Scientist: The target is [ribosomal protein bS18]-alanine N-acetyltransferase from Bacillota: MTVNMRLMREEDLDAVAEIEKLSFPTPWSRDIYKEELTENKFAHYYVIENNQGVVGFIGAWIIFDEIQVTNFAVLPSERTRGYGHMLFQYLINKALLKGGRLMSLEVRESNVAAQKLYQSFGLKKAGIRKRYYTDNNEDAIVMWVEL

The starting nanobody, numbered sequentially along its chain, is: QVQLVESGGGSVQAGGSLRLSCAASGNTSSIRAMGWFRQAPGKEREGVAALYTVIGTTYYADSVKGRFTVSLDNAKNTVYLQMNSLKPEDTALYYCAARTRYSRGGELQEQEYDYWGQGTQVTVSA

Modelled complex:
């Protein structure tokens, strides 16, 4: 099994949109990702691929020293193979090279698995955003770290 | 602390235009996003338009898309709301709001904003 991580390209967007639809109750459209790749010079998106193709992605806005993780998903059928950890580490490495130091993200209160992953990278709970997720009015936990 | 002061409200006939201004002062370098909200009589406050100050991307409520434009003058720390083709249902108290962190999503949700102006009245007559 060969695993590769690289910049997301427009040619990946059909696969990205599929992972989005399978991963989130309110998925981003293909057009939103295209806009992020072509119009937002602060947006950085990466994919992880194996023998079957693109199986996950992660994205962030990197603005001066600040890093805001925007989206992060692994294809459900490919979870538990360490791809999430690999993608998150890859993003951190790329962000550090670009001068990023202060990383933050939002995560569902109910998403304990993602929270544990972030904690393993040193992120700590920093706040709560009430009713942040509009599909079920769930609170978001804000997590952050100084890298 | 950030202070926000709206101006430019007034009365106009349907089909008219108005431009609202929101001047920011205080710790303005901490602002990451600015938004416009409105509250019509008897209704809850709703998001109208928003932008991220450095990134420059903009967001609009469906009810105003194509008629309203949000913009920023960085030199003056002032955000504008150009309102064209106004309708009586646009009548509301319009608020400017700011938040001090980046967060993808919630651009038109009032709970995501930390600082608020006093509001400026817009009245659109038939």
């Amino acid at each position: 099994m060969t695993v590769n991580m690289r910049l997301m390209r427009e040619e990946d967007l059909d696969a990205v949109a599929e992972i989005e639809k399978l991963s989130f109750p309110t998925p981003w459209s293909r057009d939103i990702y295209k806009e992020e790749l072509t119009e937002n010079k602060f947006a950085h998106y990466y994919v992880i691929e194996n023998n079957q193709g693109v199986v996950g992605f992660i994205g962030a806005w990197i603005i001066f020293d600040e890093i805001q993780v925007t989206n992060f998903a692994v294809l459900p059928s490919e979870r538990t193979r360490g791809y999430g950890h690999m993608l998150f580490q890859y993003l951190i490495n790329k962000a550090l090279l670009k001068g990023g130091r202060l990383m933050s993200l939002e995560v569902r209160e109910s998403n304990v698995a993602a929270q544990k992953l972030y904690q393993s990278f040193g992120l700590k709970k920093a706040g709560i955003r009430k009713r942040y997720y509009t599909d079920n009015n769930e609170d978001a936990i804000v997590m952050w770290v100084e890298l | 602390q950030v202070q926000l002061v709206e101006s430019g409200g007034g009365s106009v006939q349907a089909g008219g235009s108005l431009r609202l201004s929101c001047a920011a002062s205080g710790n303005t370098s901490s602002i990451r996003a600015m938004g416009w909200f409105r509250q019509a009589p008897g209704k809850e406050r709703e998001g109208v338009a928003a932008l991220y100050t450095v990134i420059g991307t903009t967001y609009y409520a469906d009810s105003v898309k194509g008629r309203f434009t949000v913009s920023l003058d960085n030199a003056k720390n002032t955000v504008y709301l150009q309102m064209n083709s106004l309708k009586p249902e646009d009548t509301a108290l319009y608020y400017c709001a700011a938040r001090t962190r980046y967060s993808r999503g919630g651009e038109l949700q009032e709970q995501e904003y930390d600082y608020w102006g006093q509001g400026t009245q817009v009245t659109v007559s038939a």

Colleague: All the structures and binding outcomes here are predicted, and none is measured.

Scientist: What does Arg101→Tyr + Gln111→His do in the binder's CDR3?

Colleague: The calculation favors it, so it becomes the reference, the design to beat. Arg101 sits against the target's Arg129, and tyrosine keeps that packing without the like charge, which probably helps. Position 111 only grazes the target either way. Binder Tyr102 gains contact with target Trp61, although Ser103, Arg104 and Glu112 each lose a polar contact.

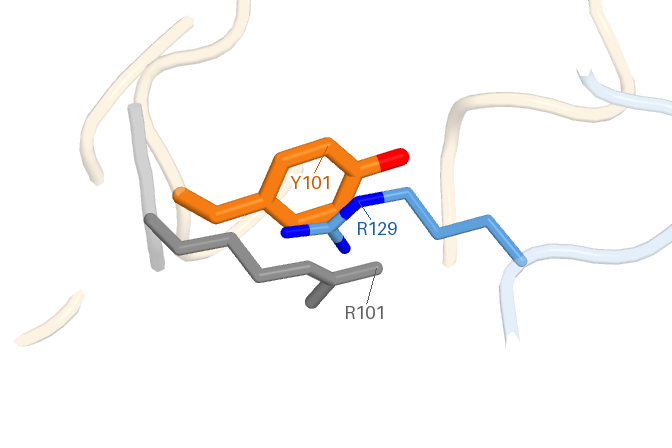
Arg101→Tyr beside target Arg129, with the old side chain gray, the new one orange and target residues blue. Dashes in these pictures mark polar contacts in a single prediction; the discussion ignores those that don't recur across predictions.

Scientist: And Thr57→Arg + Gly105→Ile + Gln109→Asp?

Colleague: That is computed to be unfavorable. None of the old residues holds a steady contact. Arg57, in CDR2, now forms salt bridges with the target's Glu35 and Glu36, Ile105 rests on its Tyr132, and Asp109 skims its Thr134. Binder Val54 loses target Phe64, but the contacts don't clearly explain the setback.

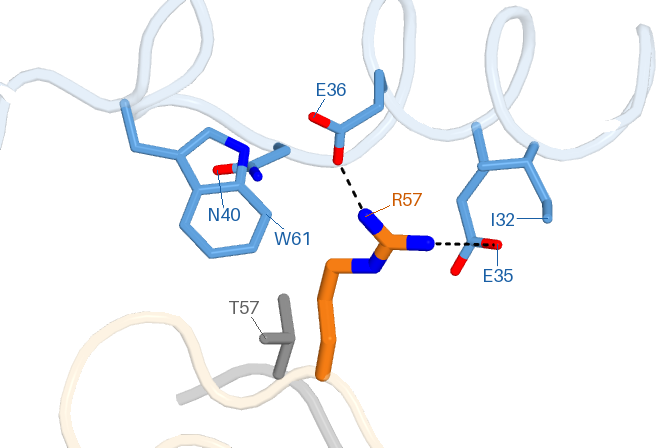
Thr57→Arg with target Ile32, Glu35, Glu36, Asn40 and Trp61.

Scientist: How about Tyr59→Val + Tyr101→Phe + Arg104→Leu?

Colleague: It is strongly disfavored, and no reliable complex emerges. In the reference, Tyr59 has no steady partner, Tyr101 lies against target Arg129, and Arg104 against target Trp28, Trp61 and Thr70. Losing arginine's reach and charge among those rings is a plausible cause, though not an isolated one.

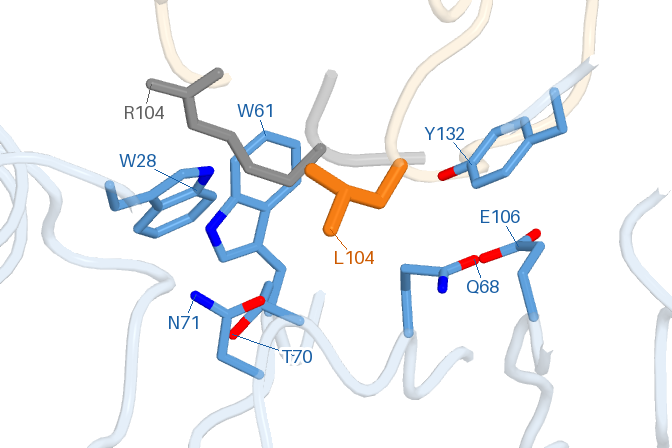
Arg104→Leu with target Trp28, Trp61, Thr70 and Tyr132.

Scientist: What happens with Arg32→Ala + Arg104→His?

Colleague: The calculation finds it highly unfavorable and cannot place the binder with confidence. Alanine cannot make the salt bridge from Arg32, in CDR1, to target Glu66. Histidine is shorter than Arg104 and mostly neutral, so it may suit the target's tryptophans less well.

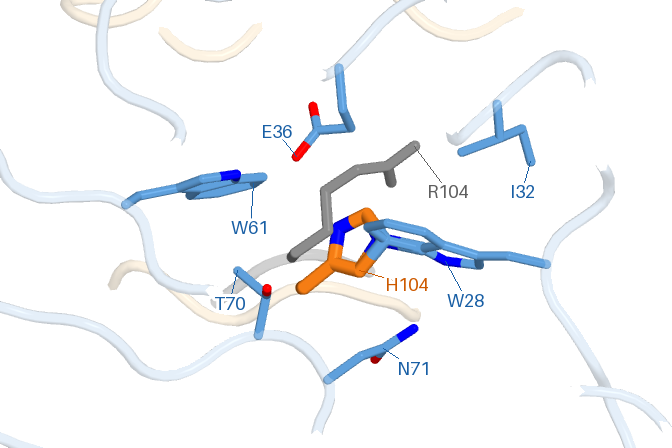
Arg104→His with target Trp28, Trp61 and Thr70.

Scientist: Next, Ser103→Ala + Gly105→Ile?

Colleague: This pair is heavily disfavored, leaving the binding mode uncertain. Alanine lacks the hydroxyl with which Ser103 bonds to target Tyr132 in the reference. Gly105 has no steady contact, but isoleucine restricts the backbone, which might matter in this version of the loop.

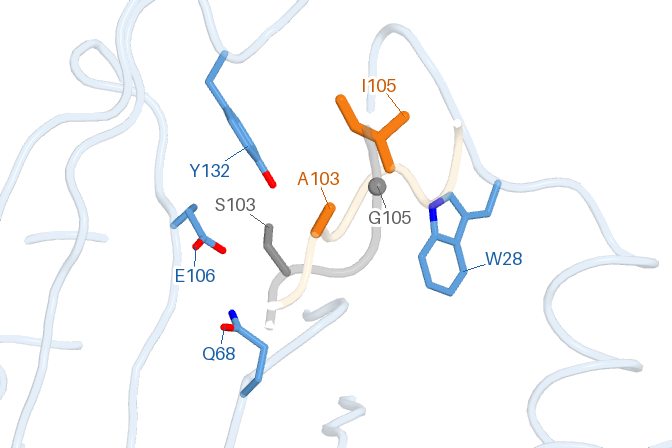
Ser103→Ala + Gly105→Ile with target Trp28, Gln68, Glu106 and Tyr132.

Scientist: What about Thr53→Ile + Thr57→Arg + Glu112→Tyr?

Colleague: It is computed to be highly favorable and becomes the reference. Arg57 forms salt bridges with Glu35 and Glu39 on an acidic target helix. Tyr112 keeps the glutamate's packing on target Tyr132 and adds a hydrogen bond to its backbone. Position 53 still has no steady contact. Elsewhere, binder Tyr59 bonds to Glu35, Tyr101 reaches Tyr132, and Arg104 trades target Thr70 for Ile32. Arg57 also appeared in a disfavored variant, so the credit belongs to the combination.

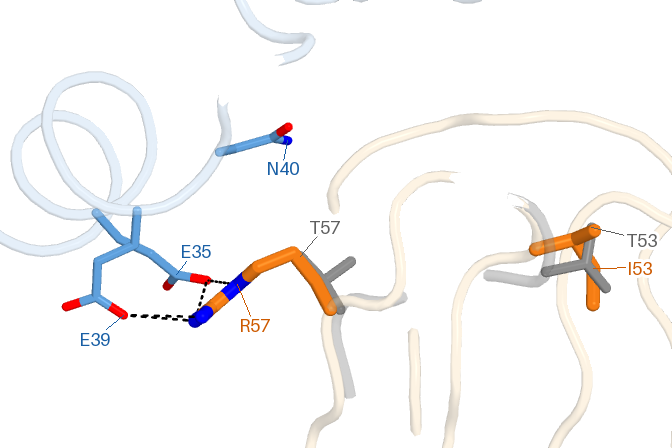
Thr57→Arg + Thr53→Ile with target Glu35, Glu39 and Asn40.

Scientist: From there, Tyr102→Thr + Arg104→Leu + His111→Gln?

Colleague: The calculation strongly disfavors it and yields no trustworthy arrangement. In this reference, Tyr102 spans the target's Trp61, Ile63, Glu66 and Gln68, Arg104 pairs with its Glu35 and Glu36, and His111 bonds to the backbone of its Arg131. Threonine is probably too small to cover that surface, and leucine cannot form salt bridges.

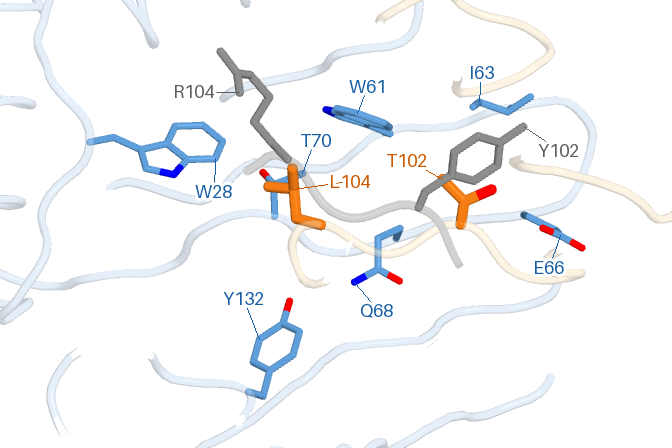
Arg104→Leu + Tyr102→Thr with target Trp28, Trp61, Ile63, Glu66 and Gln68.

Scientist: How does Tyr59→Asn + Tyr101→Asp fare?

Colleague: It is computed to be much less favorable. Asn59 loses the hydrogen bond to target Glu35. Asp101 gains a salt bridge with target Arg129, but gives up the ring's packing and approaches the negative target Glu106. With both charges nearby, an acid seems to gain one partner at the cost of repelling another.

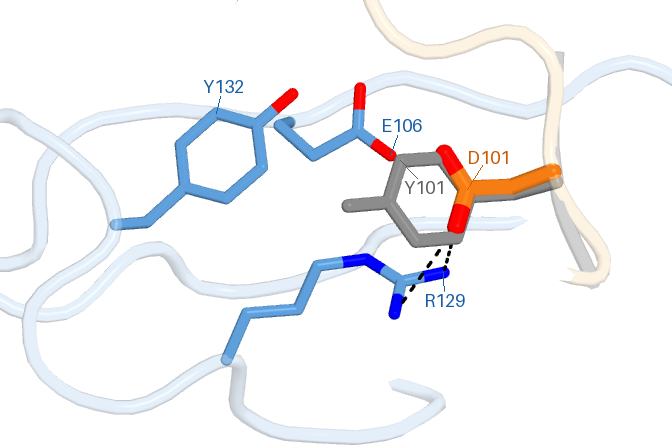
Tyr101→Asp with target Glu106, Arg129 and Tyr132.

Scientist: And Val54→Leu + Ser103→Gly?

Colleague: Those replacements are markedly disfavored. Val54 fits against the target's hydrophobic Phe42, Ile63 and Phe64, whereas the longer leucine misses Phe42, suggesting that shape matters. Gly103 swaps the hydrogen bond to target Tyr132 for a backbone bond to Gln68. Binder Tyr59 also loses target Glu35.

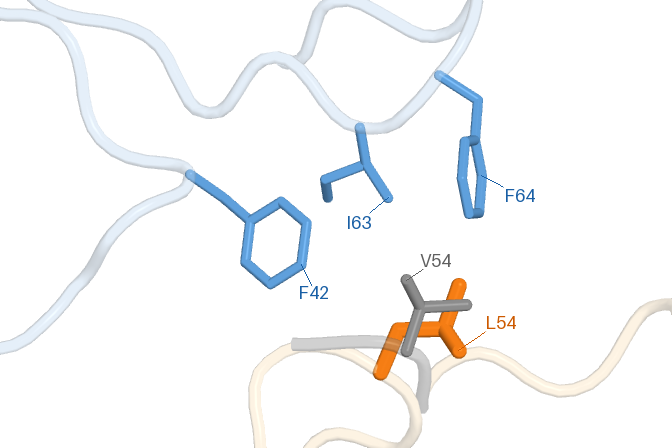
Val54→Leu with target Phe42, Ile63 and Phe64.

Scientist: What comes of Tyr52→Phe + Tyr102→Phe + Tyr112→Gly?

Colleague: The result is very unfavorable in the calculation, with no dependable docking. Tyr52 and Tyr102 both touch target Trp61, and each keeps its ring but loses its hydroxyl. Glycine removes the whole side chain that lies on target Tyr132. That looks the harshest change, but the hydroxyls could matter too.

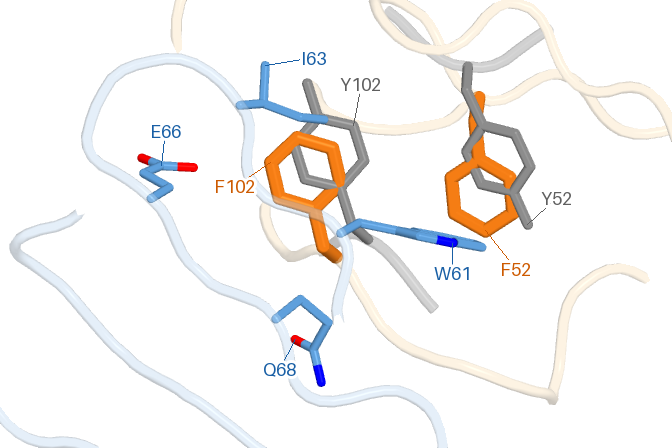
Tyr102→Phe + Tyr52→Phe with target Trp61, Ile63, Glu66 and Gln68.

Scientist: Then Arg32→Lys + Tyr102→Arg + Tyr112→Ile?

Colleague: It is strongly disfavored by the calculation. Lys32 preserves the salt bridge to target Glu66, and Arg102 adds another while losing target Gln68. Ile112 still touches target Tyr132, but without the backbone hydrogen bond. The extra charge pair apparently fails to make up for what is lost.

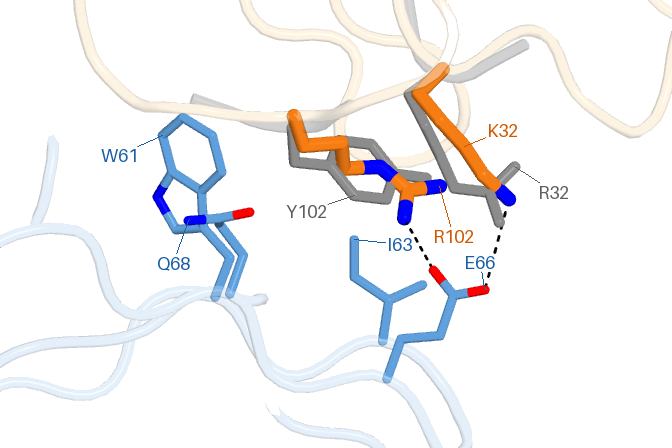
Tyr102→Arg + Arg32→Lys with target Trp61, Ile63, Glu66 and Gln68.

Scientist: What of Ile55→Val + Tyr59→Lys + Ser103→Arg?

Colleague: That is computed to be far less favorable, and the complex is too uncertain to read. Valine trims the side chain that covers the target's Phe42, Trp61 and Ile63. Lysine replaces Tyr59's hydrogen-bonding hydroxyl near target Glu35, and arginine may crowd the place where the small Ser103 meets target Tyr132.

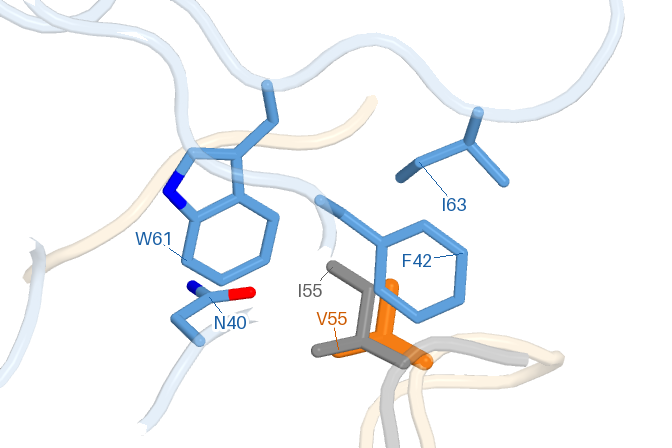
Ile55→Val with target Asn40, Phe42, Trp61 and Ile63.

Scientist: And Tyr101→Arg + Gln109→Glu + His111→Gln?

Colleague: The calculation disfavors it by a wide margin. Arg101 bonds to the target's Gln68, Ser104 and Glu106, but loses its Tyr132 and again faces the positive Arg129. Gln111 drops the bond to target Arg131, and Glu109 only brushes target Thr134. Together with the aspartate result, this suggests that position 101 prefers a neutral ring to either charge.

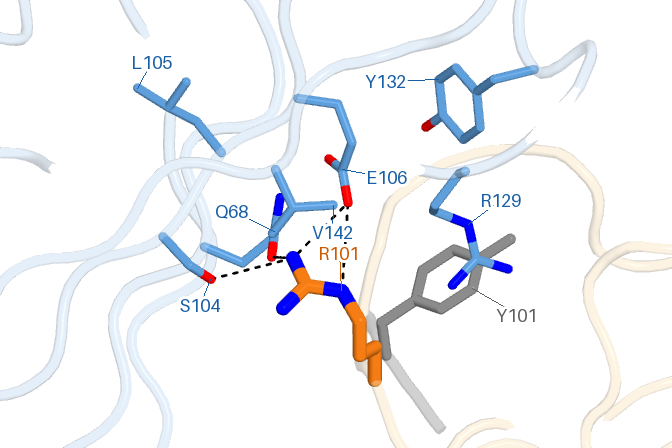
Tyr101→Arg with target Gln68, Ser104, Glu106, Arg129 and Tyr132.

Scientist: How about Ser103→Ala + Gln109→Asp?

Colleague: It is computed to be essentially neutral, so the reference stays. Ala103 loses the hydrogen bond to target Tyr132 and only lightly touches that residue and Trp61. Position 109 goes from no steady contact to grazing target Thr134. The serine's hydroxyl seems dispensable in this background.

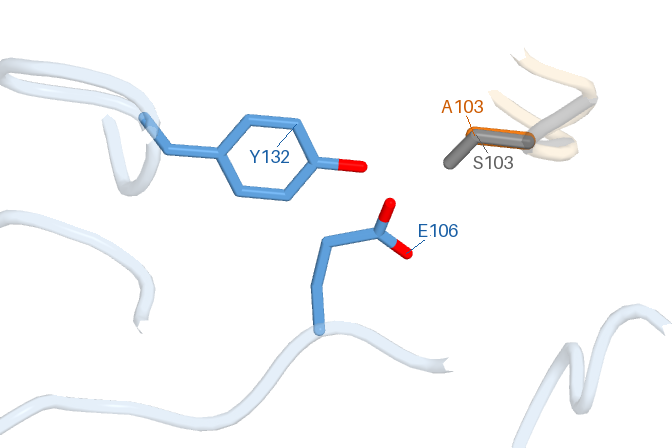
Ser103→Ala with target Glu106 and Tyr132.

Scientist: What does Tyr59→Asn + Tyr102→Ser give?

Colleague: It is sharply disfavored, with no convincing placement of the binder. Asn59 already fell short of target Glu35 in an earlier variant, and serine has no ring to cover the target's strand residues from Trp61 to Gln68. Both losses probably contribute.

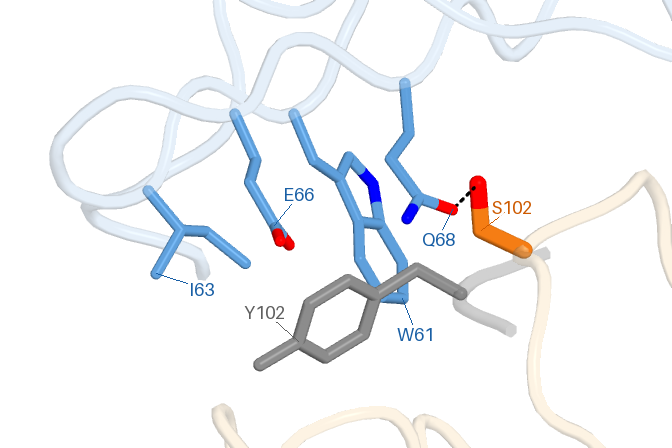
Tyr102→Ser with target Trp61, Ile63, Glu66 and Gln68.

Scientist: And Ala33→Leu + Ser103→Ala + Gly105→Ile?

Colleague: This one is favored by the calculation and becomes the reference. Ile105 adds hydrophobic packing on target Tyr132, where glycine offered none, while Ala103 gives up its hydrogen bond for light contacts. Position 33, in CDR1, has no steady target contact before or after. The same two CDR3 replacements were heavily disfavored earlier, so their effect appears to depend on Leu33, on the previously adopted Ile53, Arg57 and Tyr112, or on both.

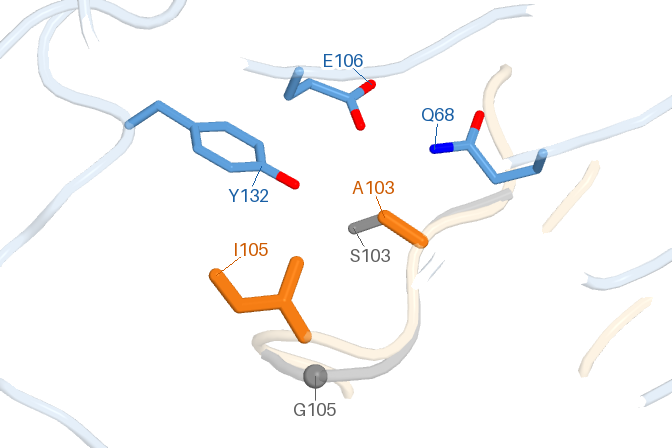
Ser103→Ala + Gly105→Ile with target Gln68, Glu106 and Tyr132.

Scientist: What about Tyr102→Phe + Tyr112→Lys?

Colleague: It is computed to be deeply unfavorable, and no clear binding mode appears. Phe102 lacks a hydroxyl beside the target's polar Glu66 and Gln68. Lysine removes the ring that lies on target Tyr132 and Thr134, and brings positive charge toward a basic stretch. Both variants with Phe102 also change Tyr112, so the effects can't be separated.

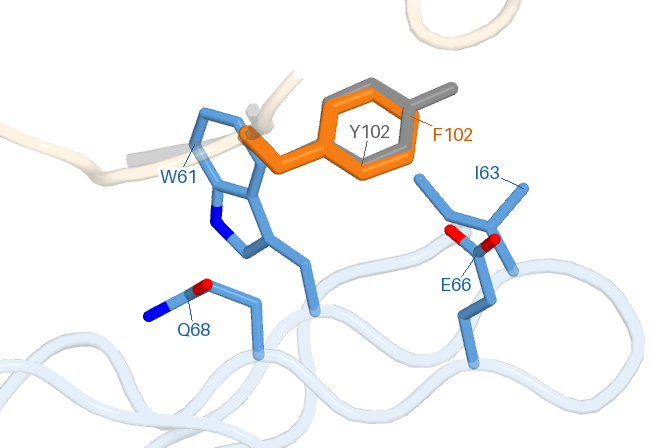
Tyr102→Phe with target Trp61, Ile63, Glu66 and Gln68.

Scientist: And Tyr52→Lys + Val54→Tyr + Arg57→Lys?

Colleague: The calculation strongly disfavors that set. Lys52 still lies on target Trp61, but Tyr54 hardly engages the target's Phe42, Ile63 and Phe64, perhaps because it is too bulky to settle there. Lys57 pairs with target Glu35 and Glu36, losing Glu39 and arginine's packing along the helix. Binder Tyr59 and Arg104 both lose their bonds to Glu35.

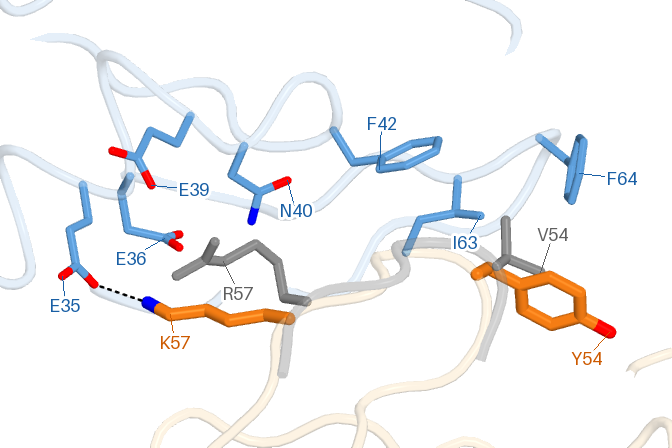
Arg57→Lys + Val54→Tyr with target Glu35, Glu36, Glu39, Phe42, Ile63 and Phe64.

Scientist: Which design comes out best overall?

Colleague: The one carrying Ala33→Leu + Thr53→Ile + Thr57→Arg + Arg101→Tyr + Ser103→Ala + Gly105→Ile + Gln111→His + Glu112→Tyr. It is strongly favored over the start, with a confidently predicted interface: QVQLVESGGGSVQAGGSLRLSCAASGNTSSIRLMGWFRQAPGKEREGVAALYIVIGRTYYADSVKGRFTVSLDNAKNTVYLQMNSLKPEDTALYYCAARTYYARIGELQEHYYDYWGQGTQVTVSA

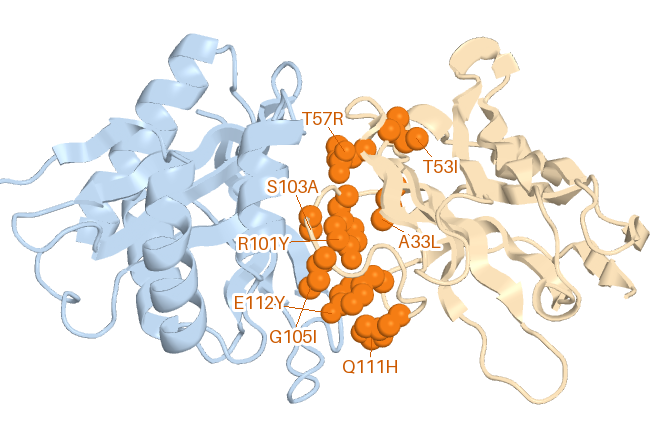
The whole final complex, with the target pale blue, the binder pale orange and side chains that differ from the start as orange spheres.

Scientist: So what does this target want from a binder?

Colleague: The predictions favor arginines facing its acidic residues: binder Arg57 and Arg104 at the helix bearing Glu35, Glu36 and Glu39, supported by Tyr59's hydrogen bond, and Arg32 at Glu66. They favor compact, branched Val54 and Ile55 on the target's hydrophobic patch around Phe42 and Ile63, with binder Tyr52 and Tyr102 against Trp61. Around the target's Arg129, Arg131 and Tyr132, they favor largely neutral rings and hydrophobic packing from Tyr101, Ile105, His111 and Tyr112, with a small residue at 103.

They disfavor variants with either charge at binder position 101, more bulk at 54, or replacements of Tyr102, Arg104 or Tyr112, even when new salt bridges form. Since every variant combines replacements, these position-by-position preferences remain inferences.